# A nanobody against a Caballeronia sensor kinase: interface chemistry by substitution

The site on this target, a two-component regulator histidine sensor kinase from Caballeronia, posed a mixed chemical problem. One helical stretch offered leucine and glutamines, another set charged side chains beside a tyrosine and a cysteine, and an adjoining alanine- and glycine-rich loop presented mostly backbone. A binder had to cover the nonpolar patches without leaving the polar groups among them short of partners.

Target sequence: MMFLFVEDDENVAAAFAELAASLGHRADIARTGGEALQMAGQTRYDTVFMDIGLPDMDGRKLCEYIRCAGASNDACIVAVTGNQDFDAATSVQFDGCLRKPVTASQLTGTIDRC

Starting nanobody (VHH, 122 residues): QVQLQESGGGLVQPGGSLRLSCAASGFTSNVVVMSWVRQAPGEGREWVSYIVVSDGLTYYDDSVKGRFTIARDNVKNTLYLLMDSLKSDDTAVYYCTTHERLPGRMRHQQVWGQGTQVTVSS

A model of the two together, with the target as the first chain:
Amino acid sequence: MMFLFVEDDENVAAAFAELAASLGHRADIARTGGEALQMAGQTRYDTVFMDIGLPDMDGRKLCEYIRCAGASNDACIVAVTGNQDFDAATSVQFDGCLRKPVTASQLTGTIDRC
Amino acid sequence: QVQLQESGGGLVQPGGSLRLSCAASGFTSNVVVMSWVRQAPGEGREWVSYIVVSDGLTYYDDSVKGRFTIARDNVKNTLYLLMDSLKSDDTAVYYCTTHERLPGRMRHQQVWGQGTQVTVSS
């Protein structure tokens, strides 16, 4: 499967990419919301995993924009957070939510539910 | 409901220019994104460019970056695609499309124009 991981921390992103590769998947990394829009517009990803607290935009807006246009508009979109729970209205925008740090079982379980 | 009509397509030589227009009627504040999508014969649909209505963020496919420019006239509710340095690979039907939030619904509604033919022939 083809994944996009939206994460500004290089070490977290590299760990995710290694985890995805160990499970037989490919992952591209975007470090900003703007970069993610460009990559998801160009390439059809099966699943997008995104940090909500991106440096340049709200991850909730990024989710809406990806669903509206571009090659990944039918992707499964999963929020990845280190912090607070979503409010009820916000949680409906995403297909799932994971807390950092992401484990192999969480990733596999999320992929199966998508 | 938004209704879209494209114009400005035609036959041009490689290296030529065109300006596509998309007139939008029934436009509302619920429109999130306006886009250009193209389809060549026997191929799937390809997102060429889009603009986010609320903040003006743009997307361009890598194959058109530096050659195409998307622009919107807020007063006329008209979307443009300025196409320069056209190549034979740009030959396609170009569609204008919008995504709009539906009041009281979780889903967006997508609306398509009829398309305008662009042919780049050497």

All structures and binding effects described here came from computation, not experiment. Residues are numbered sequentially along each chain, without an antibody numbering scheme. Each mutant was made from, and compared with, the best design up to that point, called the incumbent.

## 1. R105S

Predicted affinity increased with R105S in CDR3, and this mutant became the incumbent. Neither arginine nor serine kept a stable contact with the target, so the effect was probably indirect. Binder Met106 gained packing against target Gln93, and a backbone hydrogen bond to target Gln38 passed from binder Tyr60 to Thr58. Removing a long, charged side chain may have let the loop settle differently, but the contacts did not establish a cause.

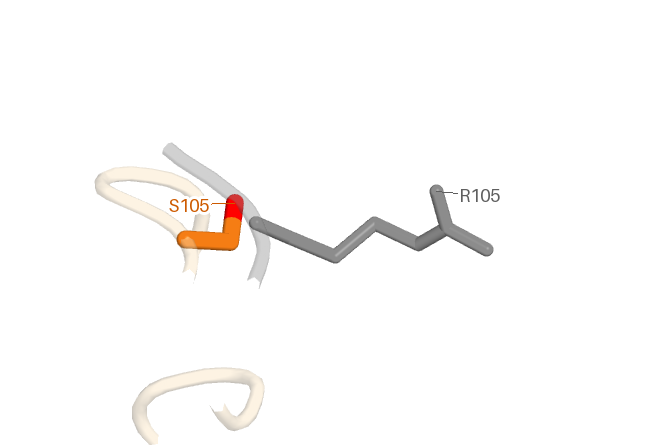
R105S, with the old side chain gray and the new one orange; target residues, blue in close-ups, are too distant to appear here. The close-ups each come from a single predicted structure, whose polar contacts are dashed; only those that persist from model to model count as bonds in the text.

## 2. Y50S

Y50S in CDR2 left predicted affinity essentially unchanged, and the incumbent stayed. Binder Tyr50 had rested against target Leu37 and Ala69, whereas the serine only grazed target Glu64. The nanobody also adopted a different pose, so the tie said little about the ring's value in the original arrangement.

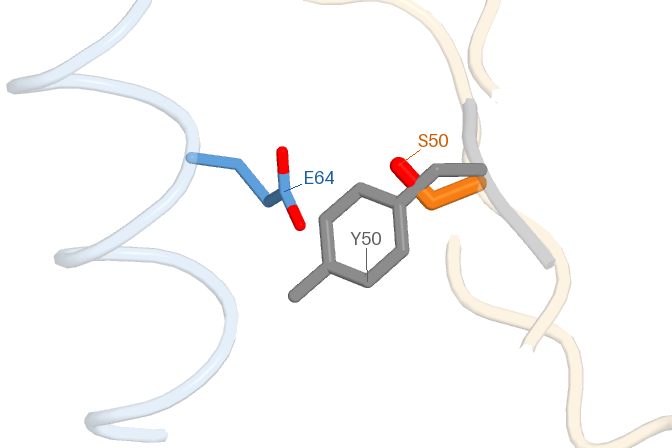
Y50S with target Glu64, the previous binder superimposed on the new pose.

## 3. S54E

The CDR2 mutant S54E was superior by the score and was carried forward, making R105S/S54E the incumbent. Binder Ser54 had made only glancing contact with target Tyr65, while the longer, negatively charged glutamate formed a salt bridge with target Lys61. Binder Tyr50 also gained a hydrogen bond to the backbone of target Ala69 and packing against Gly70. The charge pairing, the closer fit on that loop, or both could have produced the gain.

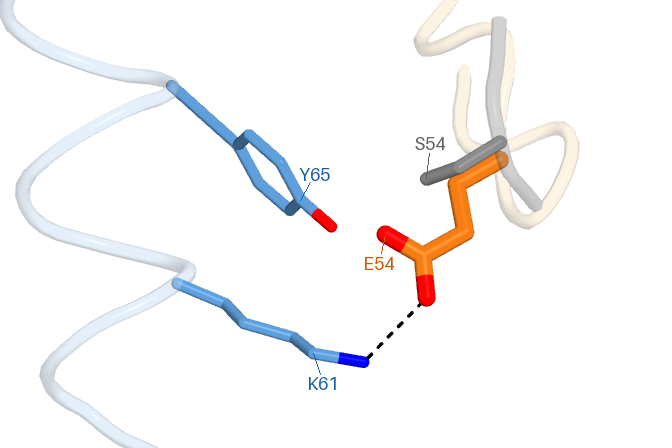
S54E with target Lys61 and Tyr65.

## 4. Y50S

When Y50S was made on the new incumbent, predicted affinity decreased sharply, and the mutant was dropped. Binder Tyr50 had by now covered target Leu37, Ala69 and Gly70 and hydrogen-bonded to the Ala69 backbone. With serine, no reliable pose emerged. Serine keeps a hydroxyl but lacks the ring's reach and surface. Neither Y50S mutant convincingly retained the original pose, which suggested that this pose relied on the tyrosine; why only the earlier one found a comparable alternative was unclear.

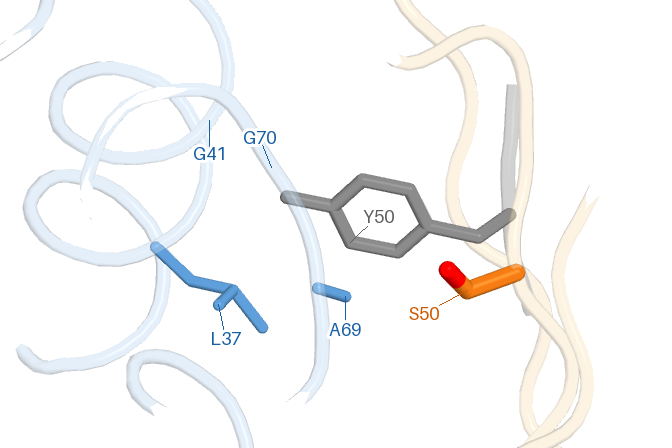
Y50S with target Leu37, Gly41, Ala69 and Gly70.

## 5. Y59Q

Y59Q, also in CDR2, was far inferior by the score and was not kept. Binder Tyr59 had lain across target Gln38, Gly41 and Gln42, hydrogen-bonding to the backbone of Gly41 and Gln42 and to the Gln42 side chain. The mutant could not be placed on the target with confidence. Glutamine can form hydrogen bonds, but its flexible chain was probably a poor replacement for a flat ring over the helix surface that a glycine leaves open.

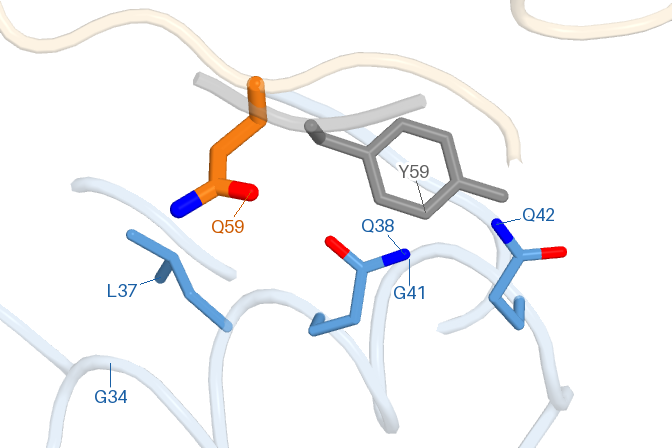
Y59Q with target Gly34, Leu37, Gln38, Gly41 and Gln42.

## 6. Y50L

A large decrease in predicted affinity followed Y50L, so the tyrosine stayed. The contacts of binder Tyr50 with target Leu37, Ala69 and Gly70 gave way to a complex too uncertain to interpret. Leucine is hydrophobic, but it is shorter than tyrosine, is not flat, and has no side-chain donor for the Ala69 backbone. Nonpolar bulk alone appeared insufficient here.

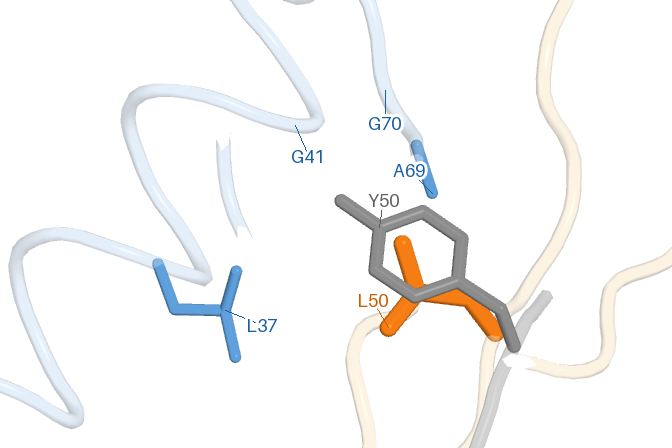
Y50L with target Leu37, Gly41, Ala69 and Gly70.

## 7. D55K

The CDR2 charge reversal D55K was about level with the incumbent by the score and did not replace it. Binder Asp55 had hydrogen-bonded to target Tyr65, which the lysine merely brushed. Binder Arg101 also came close to target Lys61, pairing like charges. Both changes looked unfavorable, yet neither carried an evident cost, suggesting that the Asp55 hydrogen bond was dispensable.

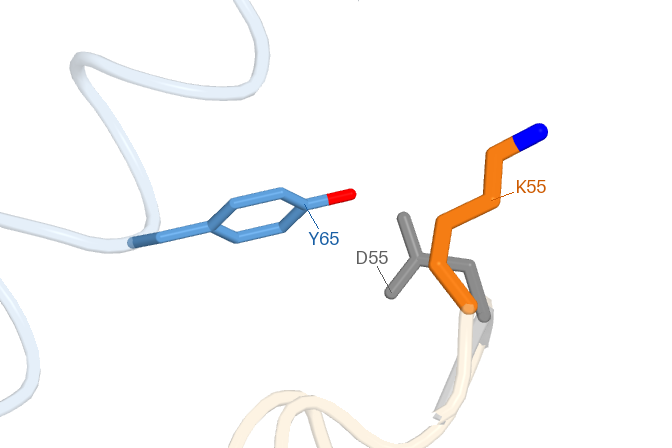
D55K with target Tyr65.

## 8. S35N

Predicted affinity decreased with S35N in CDR1, and the substitution was set aside. Binder Ser35 had scarcely reached target Ala69. Asparagine packed against it and hydrogen-bonded to the backbone of target Cys68, and binder Val33 gained contact with Ala69 too. However, binder Trp47 and Tyr50 lost their hydrogen bonds to the target backbone at Gly70 and Ala69, respectively, and Tyr50 no longer packed against Gly70. The larger side chain seemed to win its contacts at the expense of its aromatic neighbors.

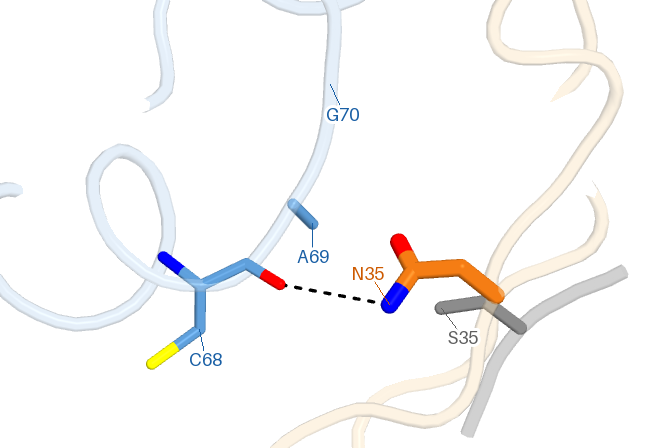
S35N with target Cys68, Ala69 and Gly70.

## 9. H99V

H99V in CDR3 made no appreciable difference to predicted affinity, and the incumbent stood. Binder His99 had both packed against target Cys68 and hydrogen-bonded to its backbone; valine preserved only the packing, which apparently sufficed. Binder Tyr50 also lost its hydrogen bond to target Ala69 and its contact with Gly70, so those losses did not always bring a penalty.

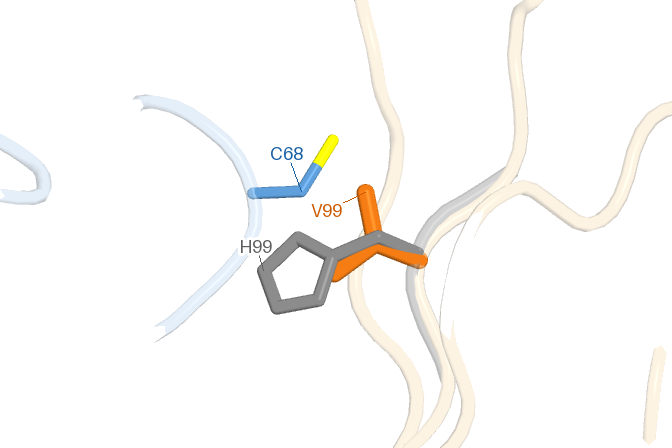
H99V with target Cys68.

## 10. Y59L

By the score, Y59L was far inferior, and it was discarded. Leucine packed against target Leu37 and Gln38 but reproduced none of the tyrosine's contacts with Gly41 and Gln42. The losses extended into the binder framework: Asp61 gave up its hydrogen bond to target Gln42, and Trp47 lost both its packing against target Ala69 and its bond to the Gly70 backbone. Together with Y59Q, this suggested that position 59 needed packing and hydrogen bonding from the same residue.

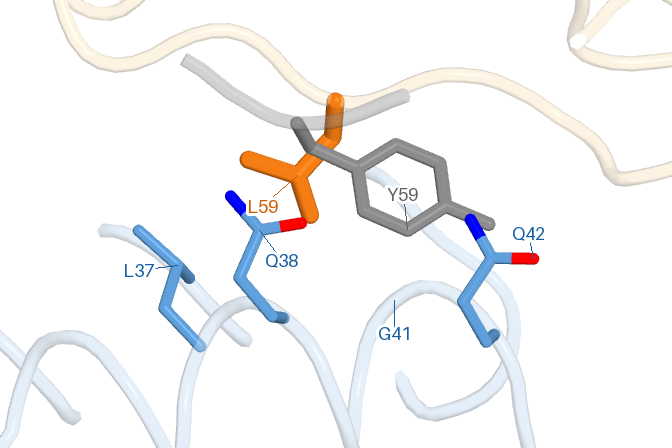
Y59L with target Leu37, Gln38, Gly41 and Gln42.

## 11. V32N

With V32N in CDR1, predicted affinity decreased greatly, and valine was retained. Binder Val32 had nestled among target Glu64, Tyr65 and Cys68, and asparagine traded that packing for a hydrogen bond to Glu64. Binder Tyr50 and Asp55 also lost their hydrogen bonds to the target, and binder His108 lost its contact with Cys68. An amide is costly to remove from water, and it probably suited this spot poorly despite the nearby glutamate.

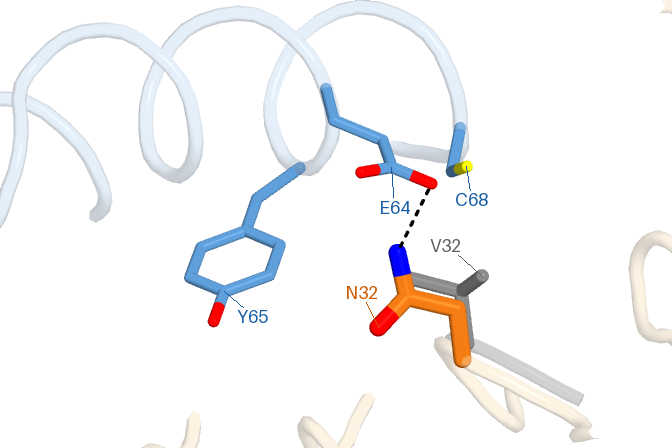
V32N with target Glu64, Tyr65 and Cys68.

## 12. E54P

E54P was comparable to the incumbent by the score and was not adopted. The salt bridge to target Lys61 disappeared, and proline only skimmed target Tyr65, although binder Asp55 gained packing against that ring. The salt bridge was therefore not essential. The new packing, or proline's restriction of the CDR2 backbone, may have compensated.

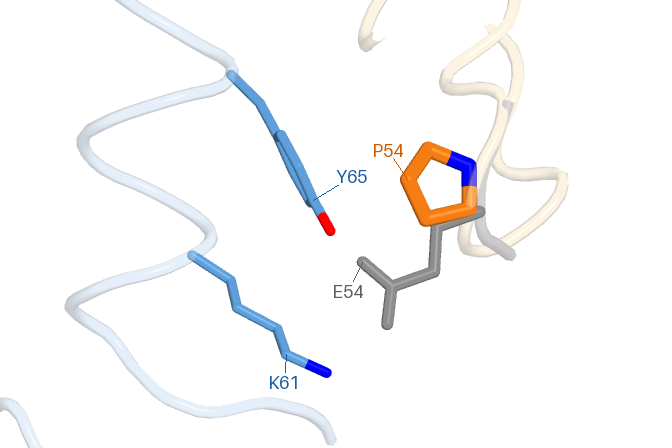
E54P with target Lys61 and Tyr65.

## 13. E54Y

Predicted affinity decreased steeply for E54Y, leaving glutamate in place. Tyrosine replaced the salt bridge to target Lys61 with a hydrogen bond and packing, while binder Tyr50 lost its bond to target Ala69 and its contact with Gly70. Each of these losses had been tolerated in another mutant, so the contacts did not fully explain the drop. The losses may have mattered more in combination, or the bulky ring may have been hard to accommodate.

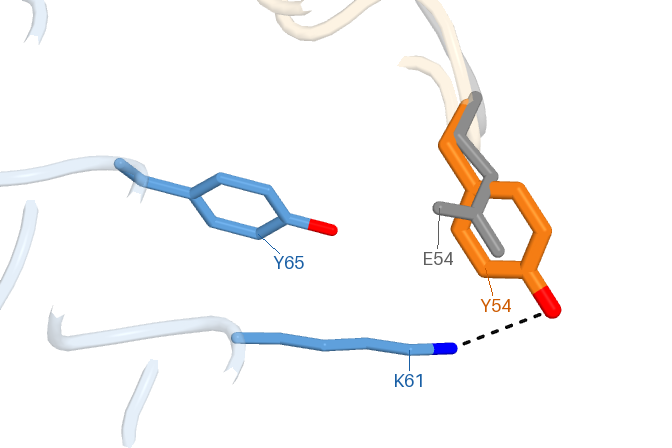
E54Y with target Lys61 and Tyr65.

## 14. T58H

Predicted affinity held roughly steady with T58H in CDR2, and the incumbent remained. Binder Thr58 had been in marginal contact with target Gln38, and histidine was similarly marginal against target Leu37. Although next in sequence to binder Tyr59, neither side chain appeared to contribute much to the interface.

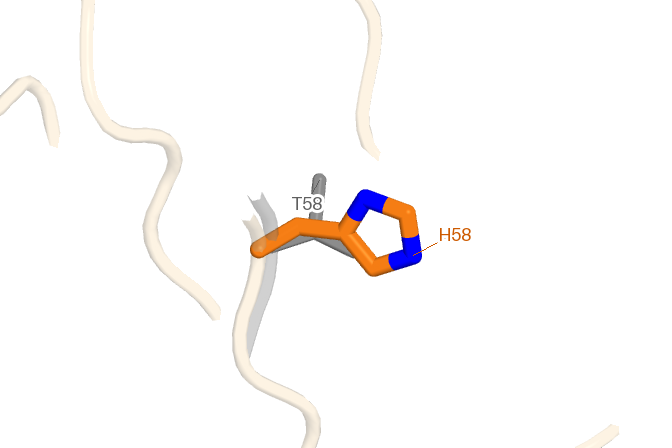
T58H, with no target residue near enough to be drawn.

## 15. D55R

The D55R mutant was inferior by the score and was not carried forward. Arginine exchanged the aspartate's hydrogen bond to target Tyr65 for packing against that residue and a hydrogen bond to the backbone of target Asp56. Binder Arg101 again approached target Lys61, and binder Tyr50 lost its bond to target Ala69. Since lysine had been tolerated, positive charge alone was an unlikely cause. Arginine's larger head group and new contacts may have shifted CDR2 unfavorably.

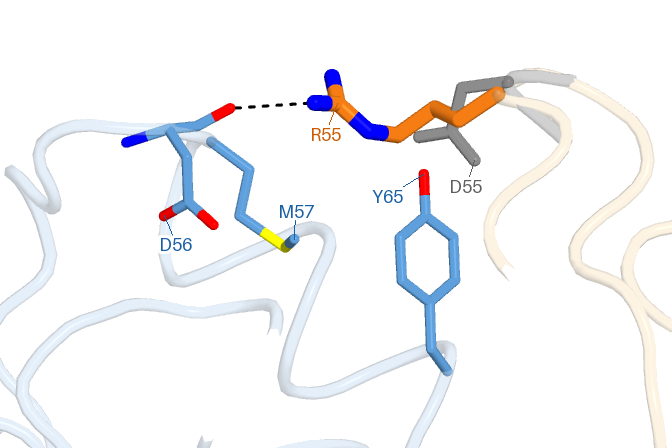
D55R with target Asp56, Met57 and Tyr65.

## 16. V32I

V32I roughly tied with the incumbent by the score, so valine was kept. Isoleucine packed against the same target residues, Glu64, Tyr65 and Cys68, and its extra carbon brought no clear benefit or penalty. Set beside V32N, this suggested that nonpolar character mattered more here than exact size.

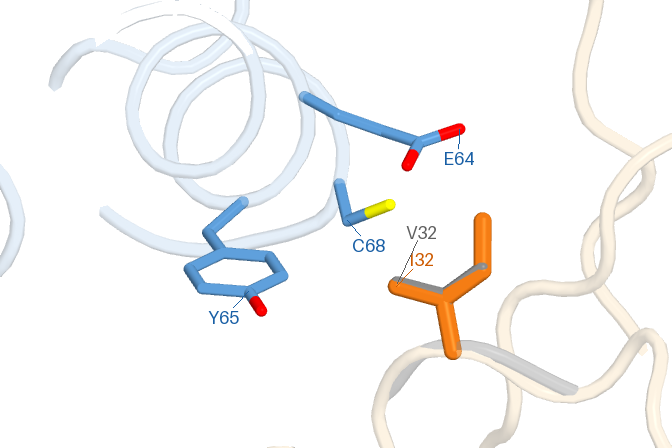
V32I with target Glu64, Tyr65 and Cys68.

## The best design and the target's preferences

The best design overall was R105S/S54E. It was far superior to the starting nanobody by the score, and its interface was predicted with confidence.

Final sequence: QVQLQESGGGLVQPGGSLRLSCAASGFTSNVVVMSWVRQAPGEGREWVSYIVVEDGLTYYDDSVKGRFTIARDNVKNTLYLLMDSLKSDDTAVYYCTTHERLPGSMRHQQVWGQGTQVTVSS

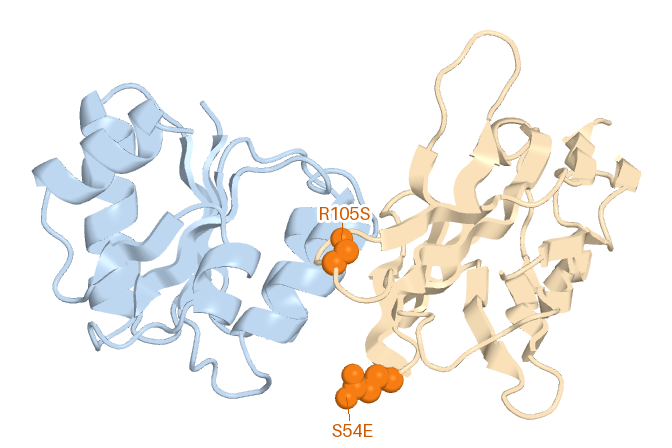
The whole final complex, with the target pale blue, the binder pale orange and the R105S/S54E side chains as orange spheres.

The predictions favored an interface carried by binder Tyr50, Tyr59 and Val32. Tyr50 covered target Leu37, Ala69 and Gly70, and Tyr59 covered target Gln38, Gly41 and Gln42, each combining aromatic packing with hydrogen bonding to the target backbone. Position 32 called for a branched nonpolar side chain, valine or isoleucine, against target Glu64, Tyr65 and Cys68. Binder Trp47 on the target loop, and binder Arg101 and His108 at target Glu64, also contributed contacts, though they were never substituted.

Around that core, the predictions preferred serine to arginine at binder position 105. At 54 they favored glutamate facing target Lys61, with proline doing about as well. Lysine at 55, histidine at 58 and valine at 99 were each tolerated without gain. The changes to avoid were smaller, nonaromatic replacements for Tyr50 or Tyr59, asparagine at 32 or 35, tyrosine at 54 and arginine at 55. Several of these made new hydrogen bonds and still lowered predicted affinity, so the predictions favored preserving the fit of the core over adding contacts that disturbed it.